The surface this nanobody covers belongs to a methylmalonyl-CoA epimerase from Bacteroidota. It combines helices, strands and loops, with hydrophobic side chains lying among charged ones. All structures and outcomes here are computed predictions, and none has been measured in an experiment.

Target sequence: MHHIEHIGIAVKSLAASQPLFETLLNTNCYKTETVEGEGVNTAFFKVGETKVELLQSIHEDGVIGKFILNKGEGIHHIAFAVENLREEIARLKAAGFRILNEEPKAGADNKWVCFLHPKDTNSVLVELCEERK

Starting binder: QVQLQESGGGLVQAGGSLRLSCAASGSTDILAFYGWYRQAPGKLRELVAAISDDGNTNYADSVKGRFTISRDNAKNTVYLQMNSLKAEDTAVYYCNADNLIPRLSKDYWGQGTQVTVSS

Co-folded model of the target and the binder:
Amino acid sequence: MHHIEHIGIAVKSLAASQPLFETLLNTNCYKTETVEGEGVNTAFFKVGETKVELLQSIHEDGVIGKFILNKGEGIHHIAFAVENLREEIARLKAAGFRILNEEPKAGADNKWVCFLHPKDTNSVLVELCEERK
Amino acid sequence: QVQLQESGGGLVQAGGSLRLSCAASGSTDILAFYGWYRQAPGKLRELVAAISDDGNTNYADSVKGRFTISRDNAKNTVYLQMNSLKAEDTAVYYCNADNLIPRLSKDYWGQGTQVTVSS
Repeated sequence: MHHIEHIGIAVKSLAASQPLFETLLNTNCYKTETVEGEGVNTAFFKVGETKVELLQSIHEDGVIGKFILNKGEGIHHIAFAVENLREEIARLKAAGFRILNEEPKAGADNKWVCFLHPKDTNSVLVELCEERK
Repeated sequence: QVQLQESGGGLVQAGGSLRLSCAASGSTDILAFYGWYRQAPGKLRELVAAISDDGNTNYADSVKGRFTISRDNAKNTVYLQMNSLKAEDTAVYYCNADNLIPRLSKDYWGQGTQVTVSS
């Protein structure tokens, strides 16, 4: 594992939360993106090597909408950057972690992504991501 | 990977009660959201009640105080207790479950069970 690549934060409204995080982090959002496949609008901040991603659901019954209904606003997932995703998957499987998608999937920001089973990581949704070459 | 099967629907007189069940099978330990939706003819499907994996519940205003959602983890079953039924509760009721993991899978739906409330 190299570093924390990003933290995804579920918010009710980007209009409300984006200015709040701009003040908190003393930096502007550098990119916004609509991720149609996930039904979210995303605002991106860079803090050192790590990104903070604010996630607003486009539809109330989308992933982030349901998350907020269950648990309120807050951290949805943590993503770790890895050099070789398939090697990390093999290592973690051997250590007893369940991998939800053993075949890496295309993710945001030109990444290959895999997710761990959250029951194996204290109910924290963990993403592993690799740069697509 | 997850299958949902509803049961307990039927014909009931106004003021009566029904209990719906939704049995889940397959990879159920990944599920984080459980919901009951309903769709009346000519209307959009609407959320009726939801329960989280840690037991938090939410209800539509139209059913609050009359309907209760609950979960039996040992049986992997979600229930909707419907009391004081009204004609406007007539609809097909669908069970929904979701792992809330971006990009991996769609949410899961049962085939629905008909609830008809007669006056």

Residues are numbered sequentially along each chain, not by an antibody scheme. At the start, the binder's CDR1 meets target R98, H117 and P118, its CDR2 rests against target L69 and N70, and its CDR3 runs past target K66, F67, H76, F115 and E38. Every substitution is in the binder, and each round is built on and compared with the best design so far.

## Round 1: D98E and R103S

Q: What happens when D98E and R103S enter CDR3 together?

A: The pair is predicted to destabilize the complex greatly and is dropped. Originally, binder D98 forms a salt bridge with target K66, while binder R103 pairs with target E38 and lies against G107 and A108. The variant cannot be placed reliably on the target, so its contacts are unknown, and this round cannot separate the two substitutions.

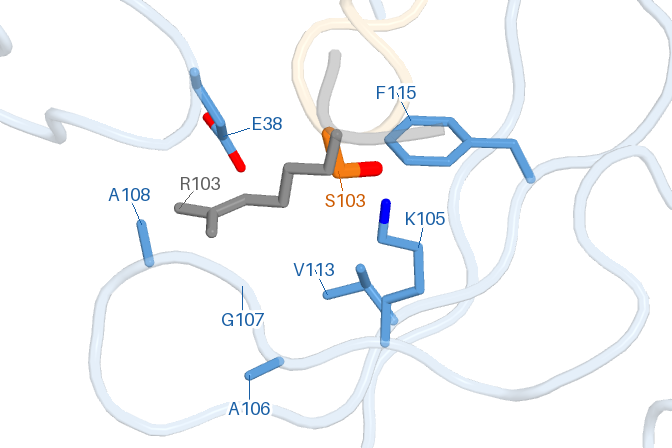
R103S near target E38, G107 and A108, with the old side chain gray, the new one orange and target residues blue. Dashes in these pictures mark polar contacts in a single prediction; the text goes by what most predictions agree on, which may be fewer bonds.

## Round 2: A32D

Q: How does A32D in CDR1 fare?

A: It is about level by the score and is not kept. Binder D32 preserves the backbone hydrogen bond to target N70 and adds a salt bridge with K71. Such a pair may gain little because both charges are already well served by water.

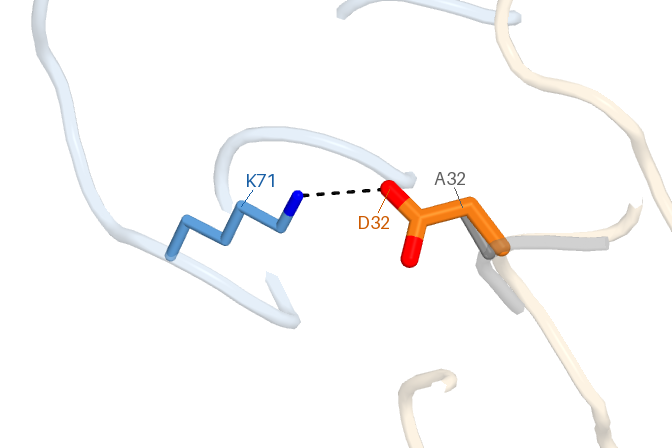
A32D beside target K71.

## Round 3: P102I

Q: What does P102I do in CDR3?

A: It is predicted to improve binding and joins the best design so far. The proline touches target E38, H76 and F115; isoleucine stays with H76 and reaches V40, L55 and I64. A branched hydrocarbon plausibly suits this hydrophobic patch. The neighboring binder R103 also gains salt bridges with target E53 and E127, suggesting that the loop settles differently.

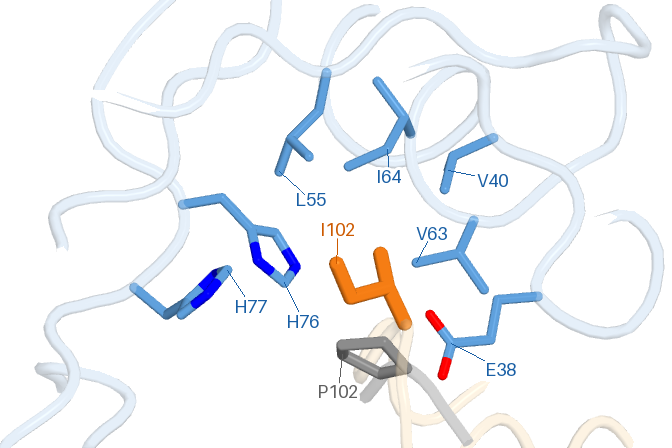
P102I among target V40, L55, I64 and H76.

## Round 4: L104W

Q: What follows from L104W, further along CDR3?

A: The variant is inferior by the score, so leucine stays. Tryptophan retains the leucine's contacts with target L100, N101 and F115 and adds K105, while binder D53 loses a salt bridge with target K71. The bulky ring may shift the binder, although the contacts do not settle the cause.

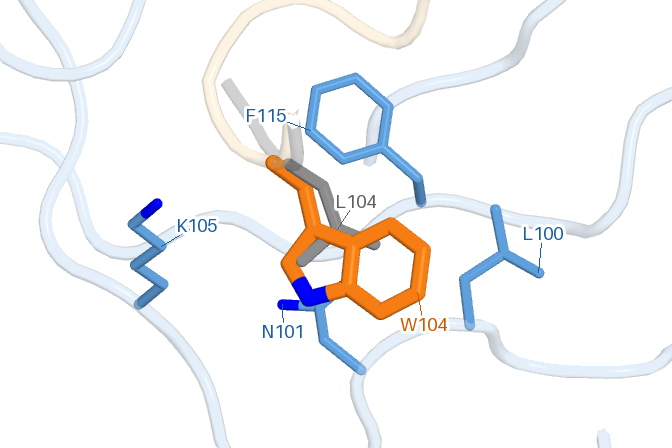
L104W with target L100, N101, K105 and F115.

## Round 5: R103S

Q: How does R103S fare alone, with binder I102 in place?

A: Predicted binding is essentially unchanged, and serine is not adopted. Arginine's salt bridges with target E38, E53 and E127 vanish, as does its hydrogen bond to H77. Serine keeps just the backbone hydrogen bond to target K105 and contact with F115. The charge network therefore seems to offer little net benefit, perhaps because burying charges is costly. This casts suspicion on D98E in round 1, though the background there differs.

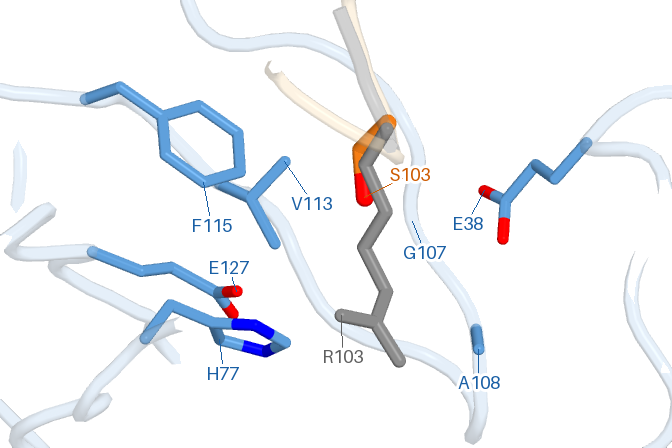
R103S near target E38, H77, F115 and E127.

## Round 6: I102L

Q: What is the effect of I102L, a swap between isomers?

A: The two are roughly equal by the score, and isoleucine remains. Leucine still meets target L55 and I64 but trades V40 and H76 for E38 and V63. Binder R103 loses its pairing with target E53. The patch appears to accept either branched shape.

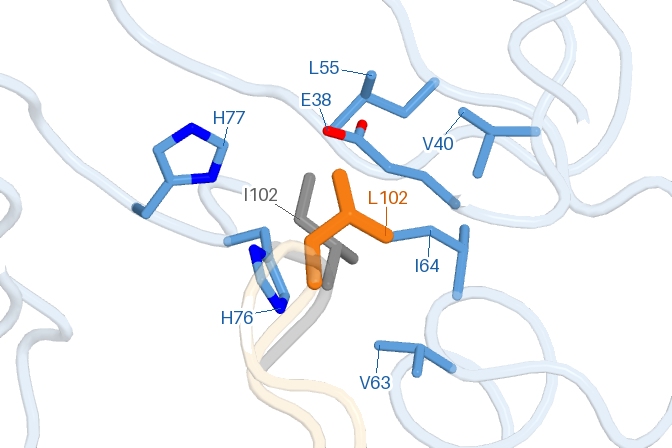
I102L among target V40, L55, V63 and I64.

## Round 7: L100K

Q: What does L100K in CDR3 do to the complex?

A: It is predicted to impair binding severely and is discarded. Binder L100 nestles against target V63, K66 and F67, with a backbone hydrogen bond to H76. The lysine variant yields no dependable placement. A likely reason is that a charged group replaces hydrocarbon in a largely nonpolar spot, next to a target lysine.

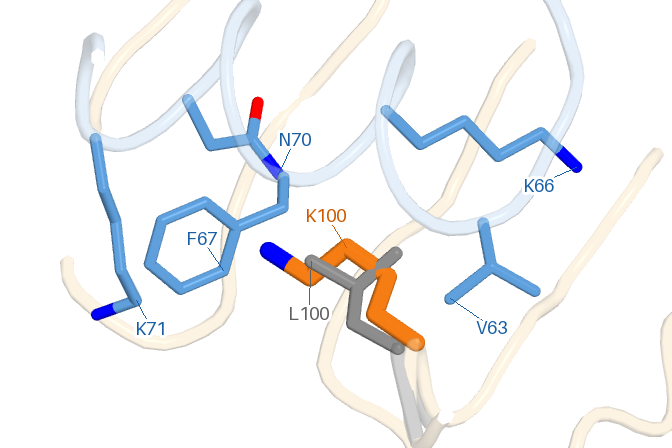
L100K near target V63, K66 and F67.

## Round 8: L100H

Q: And L100H at the same position?

A: Histidine is far inferior by the score and is set aside. It keeps the backbone bond to target H76, touches K66, F67 and N70, and hydrogen-bonds to the K66 backbone. Contact with target V63 goes, along with the salt bridge between binder R103 and target E53. A flat, polar ring seems a poor replacement for leucine, even with a new hydrogen bond.

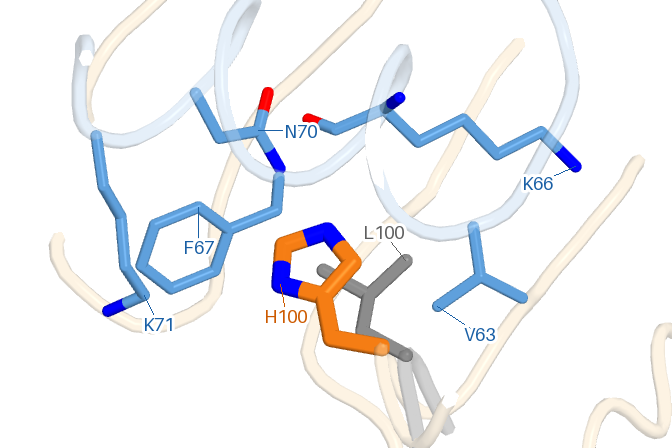
L100H with target V63, K66, F67 and N70.

## Round 9: I30T

Q: How does the design respond to I30T in CDR1?

A: Predicted stability hardly moves, and the substitution is not retained. Isoleucine lies against target L100, H117 and P118, whereas the smaller threonine reaches only H117. The link between binder D53 and target K71 also disappears. These contacts seem to matter little, which makes that same link a weak explanation for round 4.

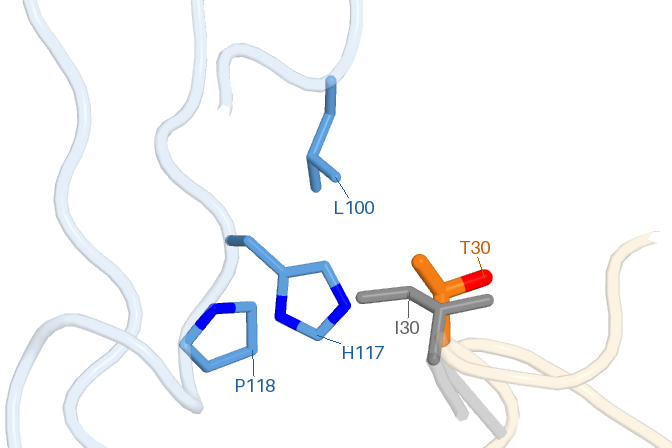
I30T beside target L100, H117 and P118.

## Round 10: L100R

Q: What comes of L100R?

A: It is predicted to destabilize the complex sharply, and leucine stays. No trustworthy arrangement emerges to compare with leucine's fit against target V63, K66 and F67. As with lysine, a long, positive side chain probably clashes with the nonpolar character of this spot.

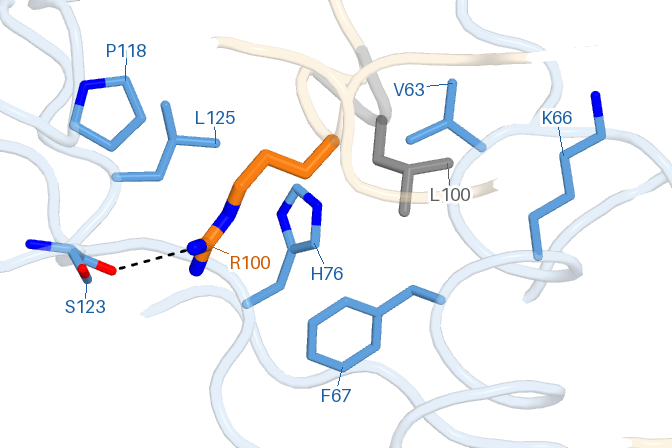
L100R near target V63, K66, F67 and H76.

## Round 11: S52N and I101F

Q: What happens with S52N in CDR2 and I101F in CDR3?

A: Together they are predicted to impair binding greatly, and neither is kept. Binder N52 holds serine's contact with target N70 and adds a hydrogen bond to its backbone. Binder F101 still touches target L125 but exchanges F115 for L100 and P118. Binder I30 loses those same partners, target L100 and P118, while binder F33 gains L69. The new ring may crowd out CDR1, but neither substitution is tested alone.

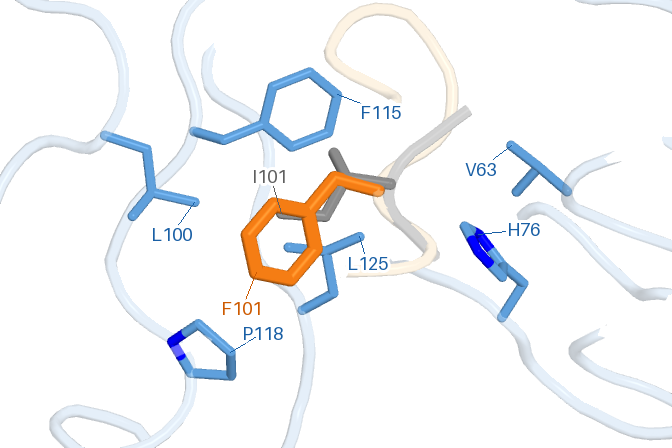
I101F among target L100, F115, P118 and L125.

## Round 12: I51H and D54E

Q: How do I51H and D54E fare together in CDR2?

A: The result is a near tie by the score, and both are left behind. Binder position 51 only grazes target N70 with either residue. Binder E54 preserves aspartate's salt bridge with target K71, while binder D53 loses its own. This edge of the interface appears tolerant.

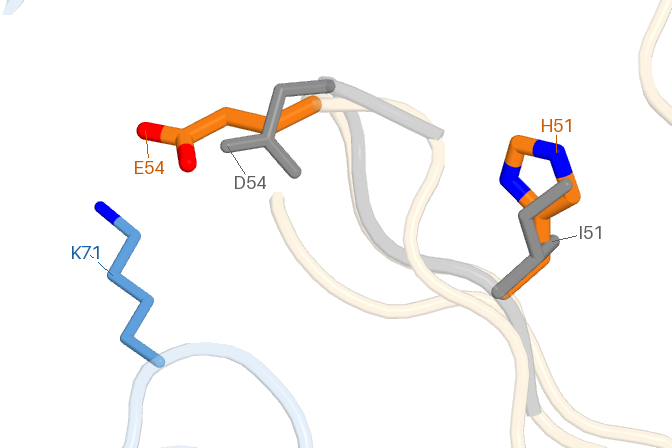
D54E and I51H, with target K71.

## Round 13: D29P

Q: What does D29P change in CDR1?

A: Proline is predicted to destabilize the complex, so aspartate remains. Binder D29 forms a salt bridge with target R98, a hydrogen bond to H117 and a backbone hydrogen bond to K119. Proline makes no lasting contact. It lacks both the carboxylate and a backbone NH, and it restricts the loop, any of which could explain the loss.

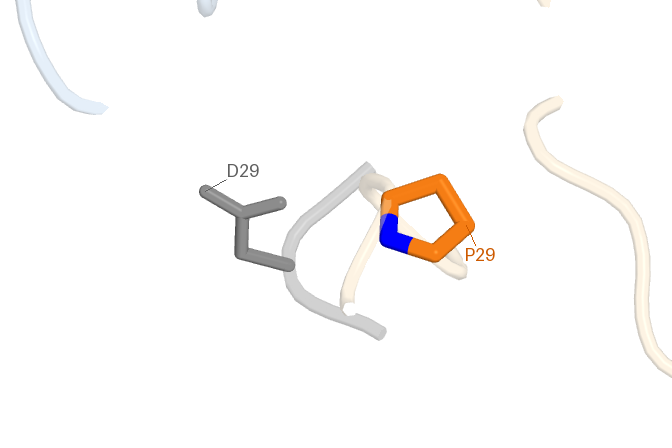
D29P, with the old binder laid onto the new pose and no target residue close enough to draw.

## Round 14: A32G

Q: What is the outcome of A32G?

A: Binding is predicted to stay about the same, and alanine is retained. The backbone hydrogen bond to target N70 fades to a glancing contact, while binder D29 settles against target K119 and binder F33 against L69. With alanine, aspartate and glycine all comparable, this position seems undemanding.

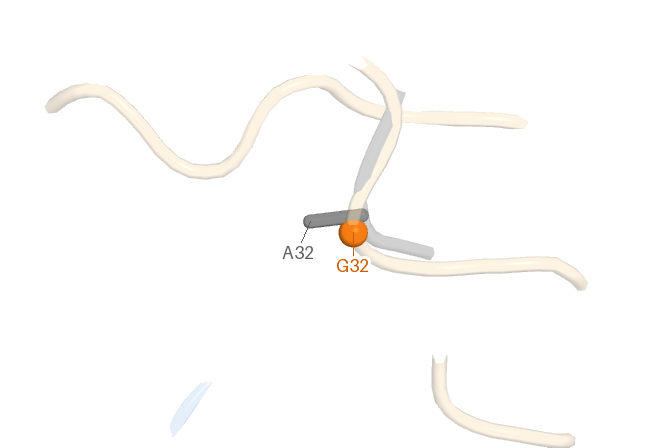
A32G, with no target residue close enough to draw.

## Round 15: S105H

Q: How does S105H in CDR3 turn out?

A: It is superior by the score and is carried forward alongside P102I. Serine scarcely reaches target V63, whereas the histidine ring rests against it. Covering this hydrophobic side chain plausibly outweighs the hydrogen bond lost between binder N58 and the backbone of target L69.

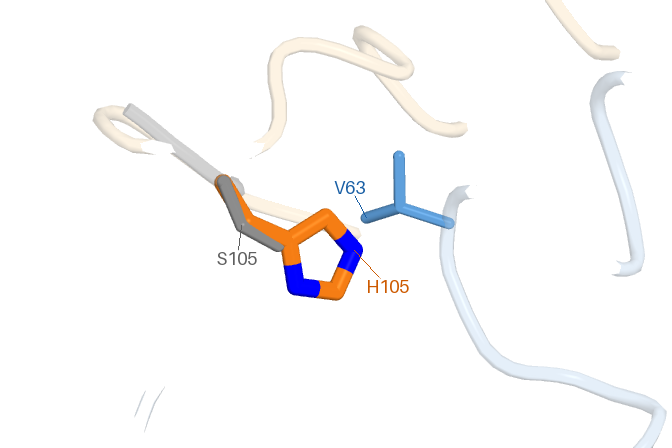
S105H beside target V63.

## Round 16: L100Q

Q: What does L100Q do on this background?

A: Glutamine is predicted to impair binding heavily and is rejected. It keeps the backbone bond to target H76, touches K66 and hydrogen-bonds to that residue's backbone, but loses V63 and F67. Since glutamine is neutral, charge alone cannot explain this position. The common thread appears to be the loss of leucine's nonpolar fit.

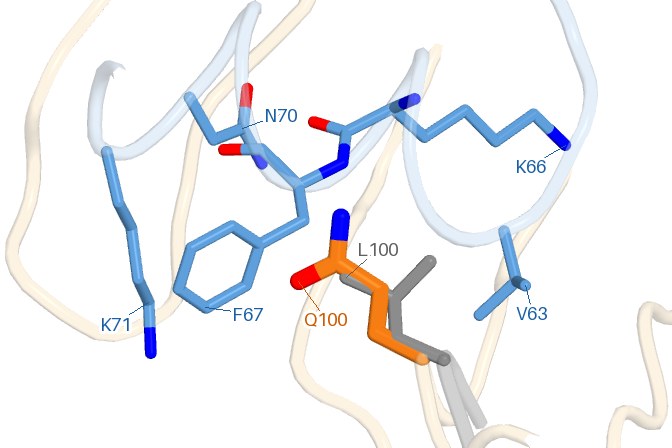
L100Q with target V63, K66 and F67.

## Round 17: D98A and R103Y

Q: What happens when D98A and R103Y are combined?

A: The pair is predicted to stabilize the complex and is kept. Binder A98 gives up the salt bridge with target K66 and only brushes it. Binder Y103 replaces arginine's charge network with contacts to target V35, G107, V113 and F115, a backbone hydrogen bond to E38 and a hydrogen bond to the A108 backbone. Binder L100 also loses contact with target V63. An aromatic ring with a polar tip plausibly suits these surroundings, but the credit cannot be divided between the substitutions.

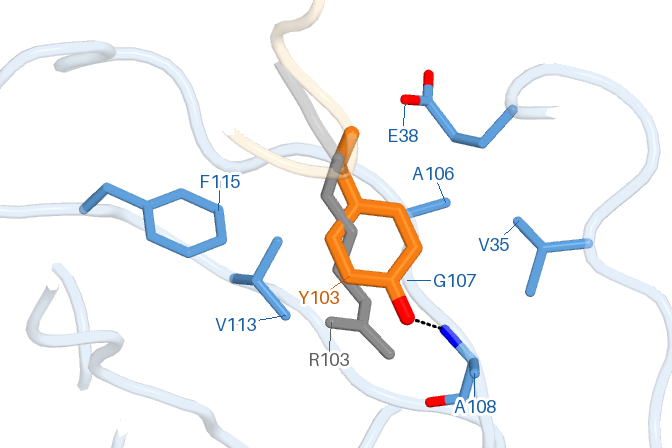
R103Y among target V35, E38, A108, V113 and F115.

## The final design

The best design overall carries D98A, P102I, R103Y and S105H. It is far superior to the start by the score, and its interface is predicted with confidence.

Final binder: QVQLQESGGGLVQAGGSLRLSCAASGSTDILAFYGWYRQAPGKLRELVAAISDDGNTNYADSVKGRFTISRDNAKNTVYLQMNSLKAEDTAVYYCNAANLIIYLHKDYWGQGTQVTVSS

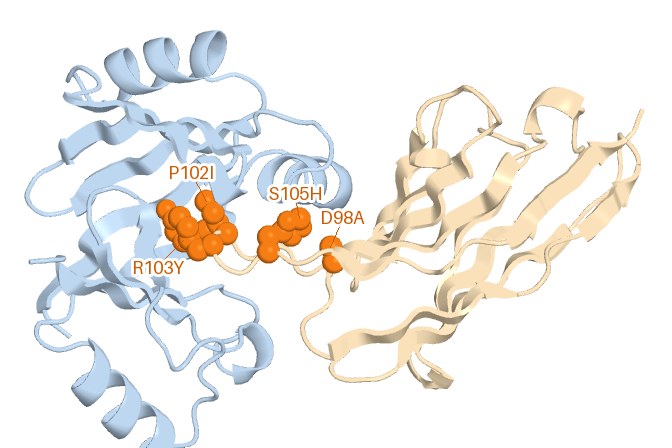
The whole final complex, with the target pale blue, the binder pale orange and side chains that differ from the start as orange spheres.

## What this target wants

The predictions favor an interface carried by a largely hydrophobic CDR3. Binder position 100 wants leucine against target K66 and F67; every polar or charged replacement tried is far inferior. Position 102 favors isoleucine or leucine near target V40 and L55, and position 105 favors histidine over serine against target V63. Tyrosine at 103, beside target V113 and F115, is favored in combination with alanine at 98. Binder I101 and L104 flank target F115 and are best left aliphatic, though the evidence at 101 comes from a paired substitution.

Among polar contacts, the predictions favor keeping binder D29 against target R98 and H117. Binder N96 and D107 engage target K66 in the final design but are untested. Binder positions 30, 32, 51 and 54 tolerate the changes tried.

The choices to avoid are polar side chains at binder position 100, proline at 29, tryptophan at 104, and the pairs D98E with R103S and S52N with I101F. Extra salt bridges or hydrogen bonds alone do not reliably improve predicted binding; the gains accompany a closer fit to the target's nonpolar surfaces.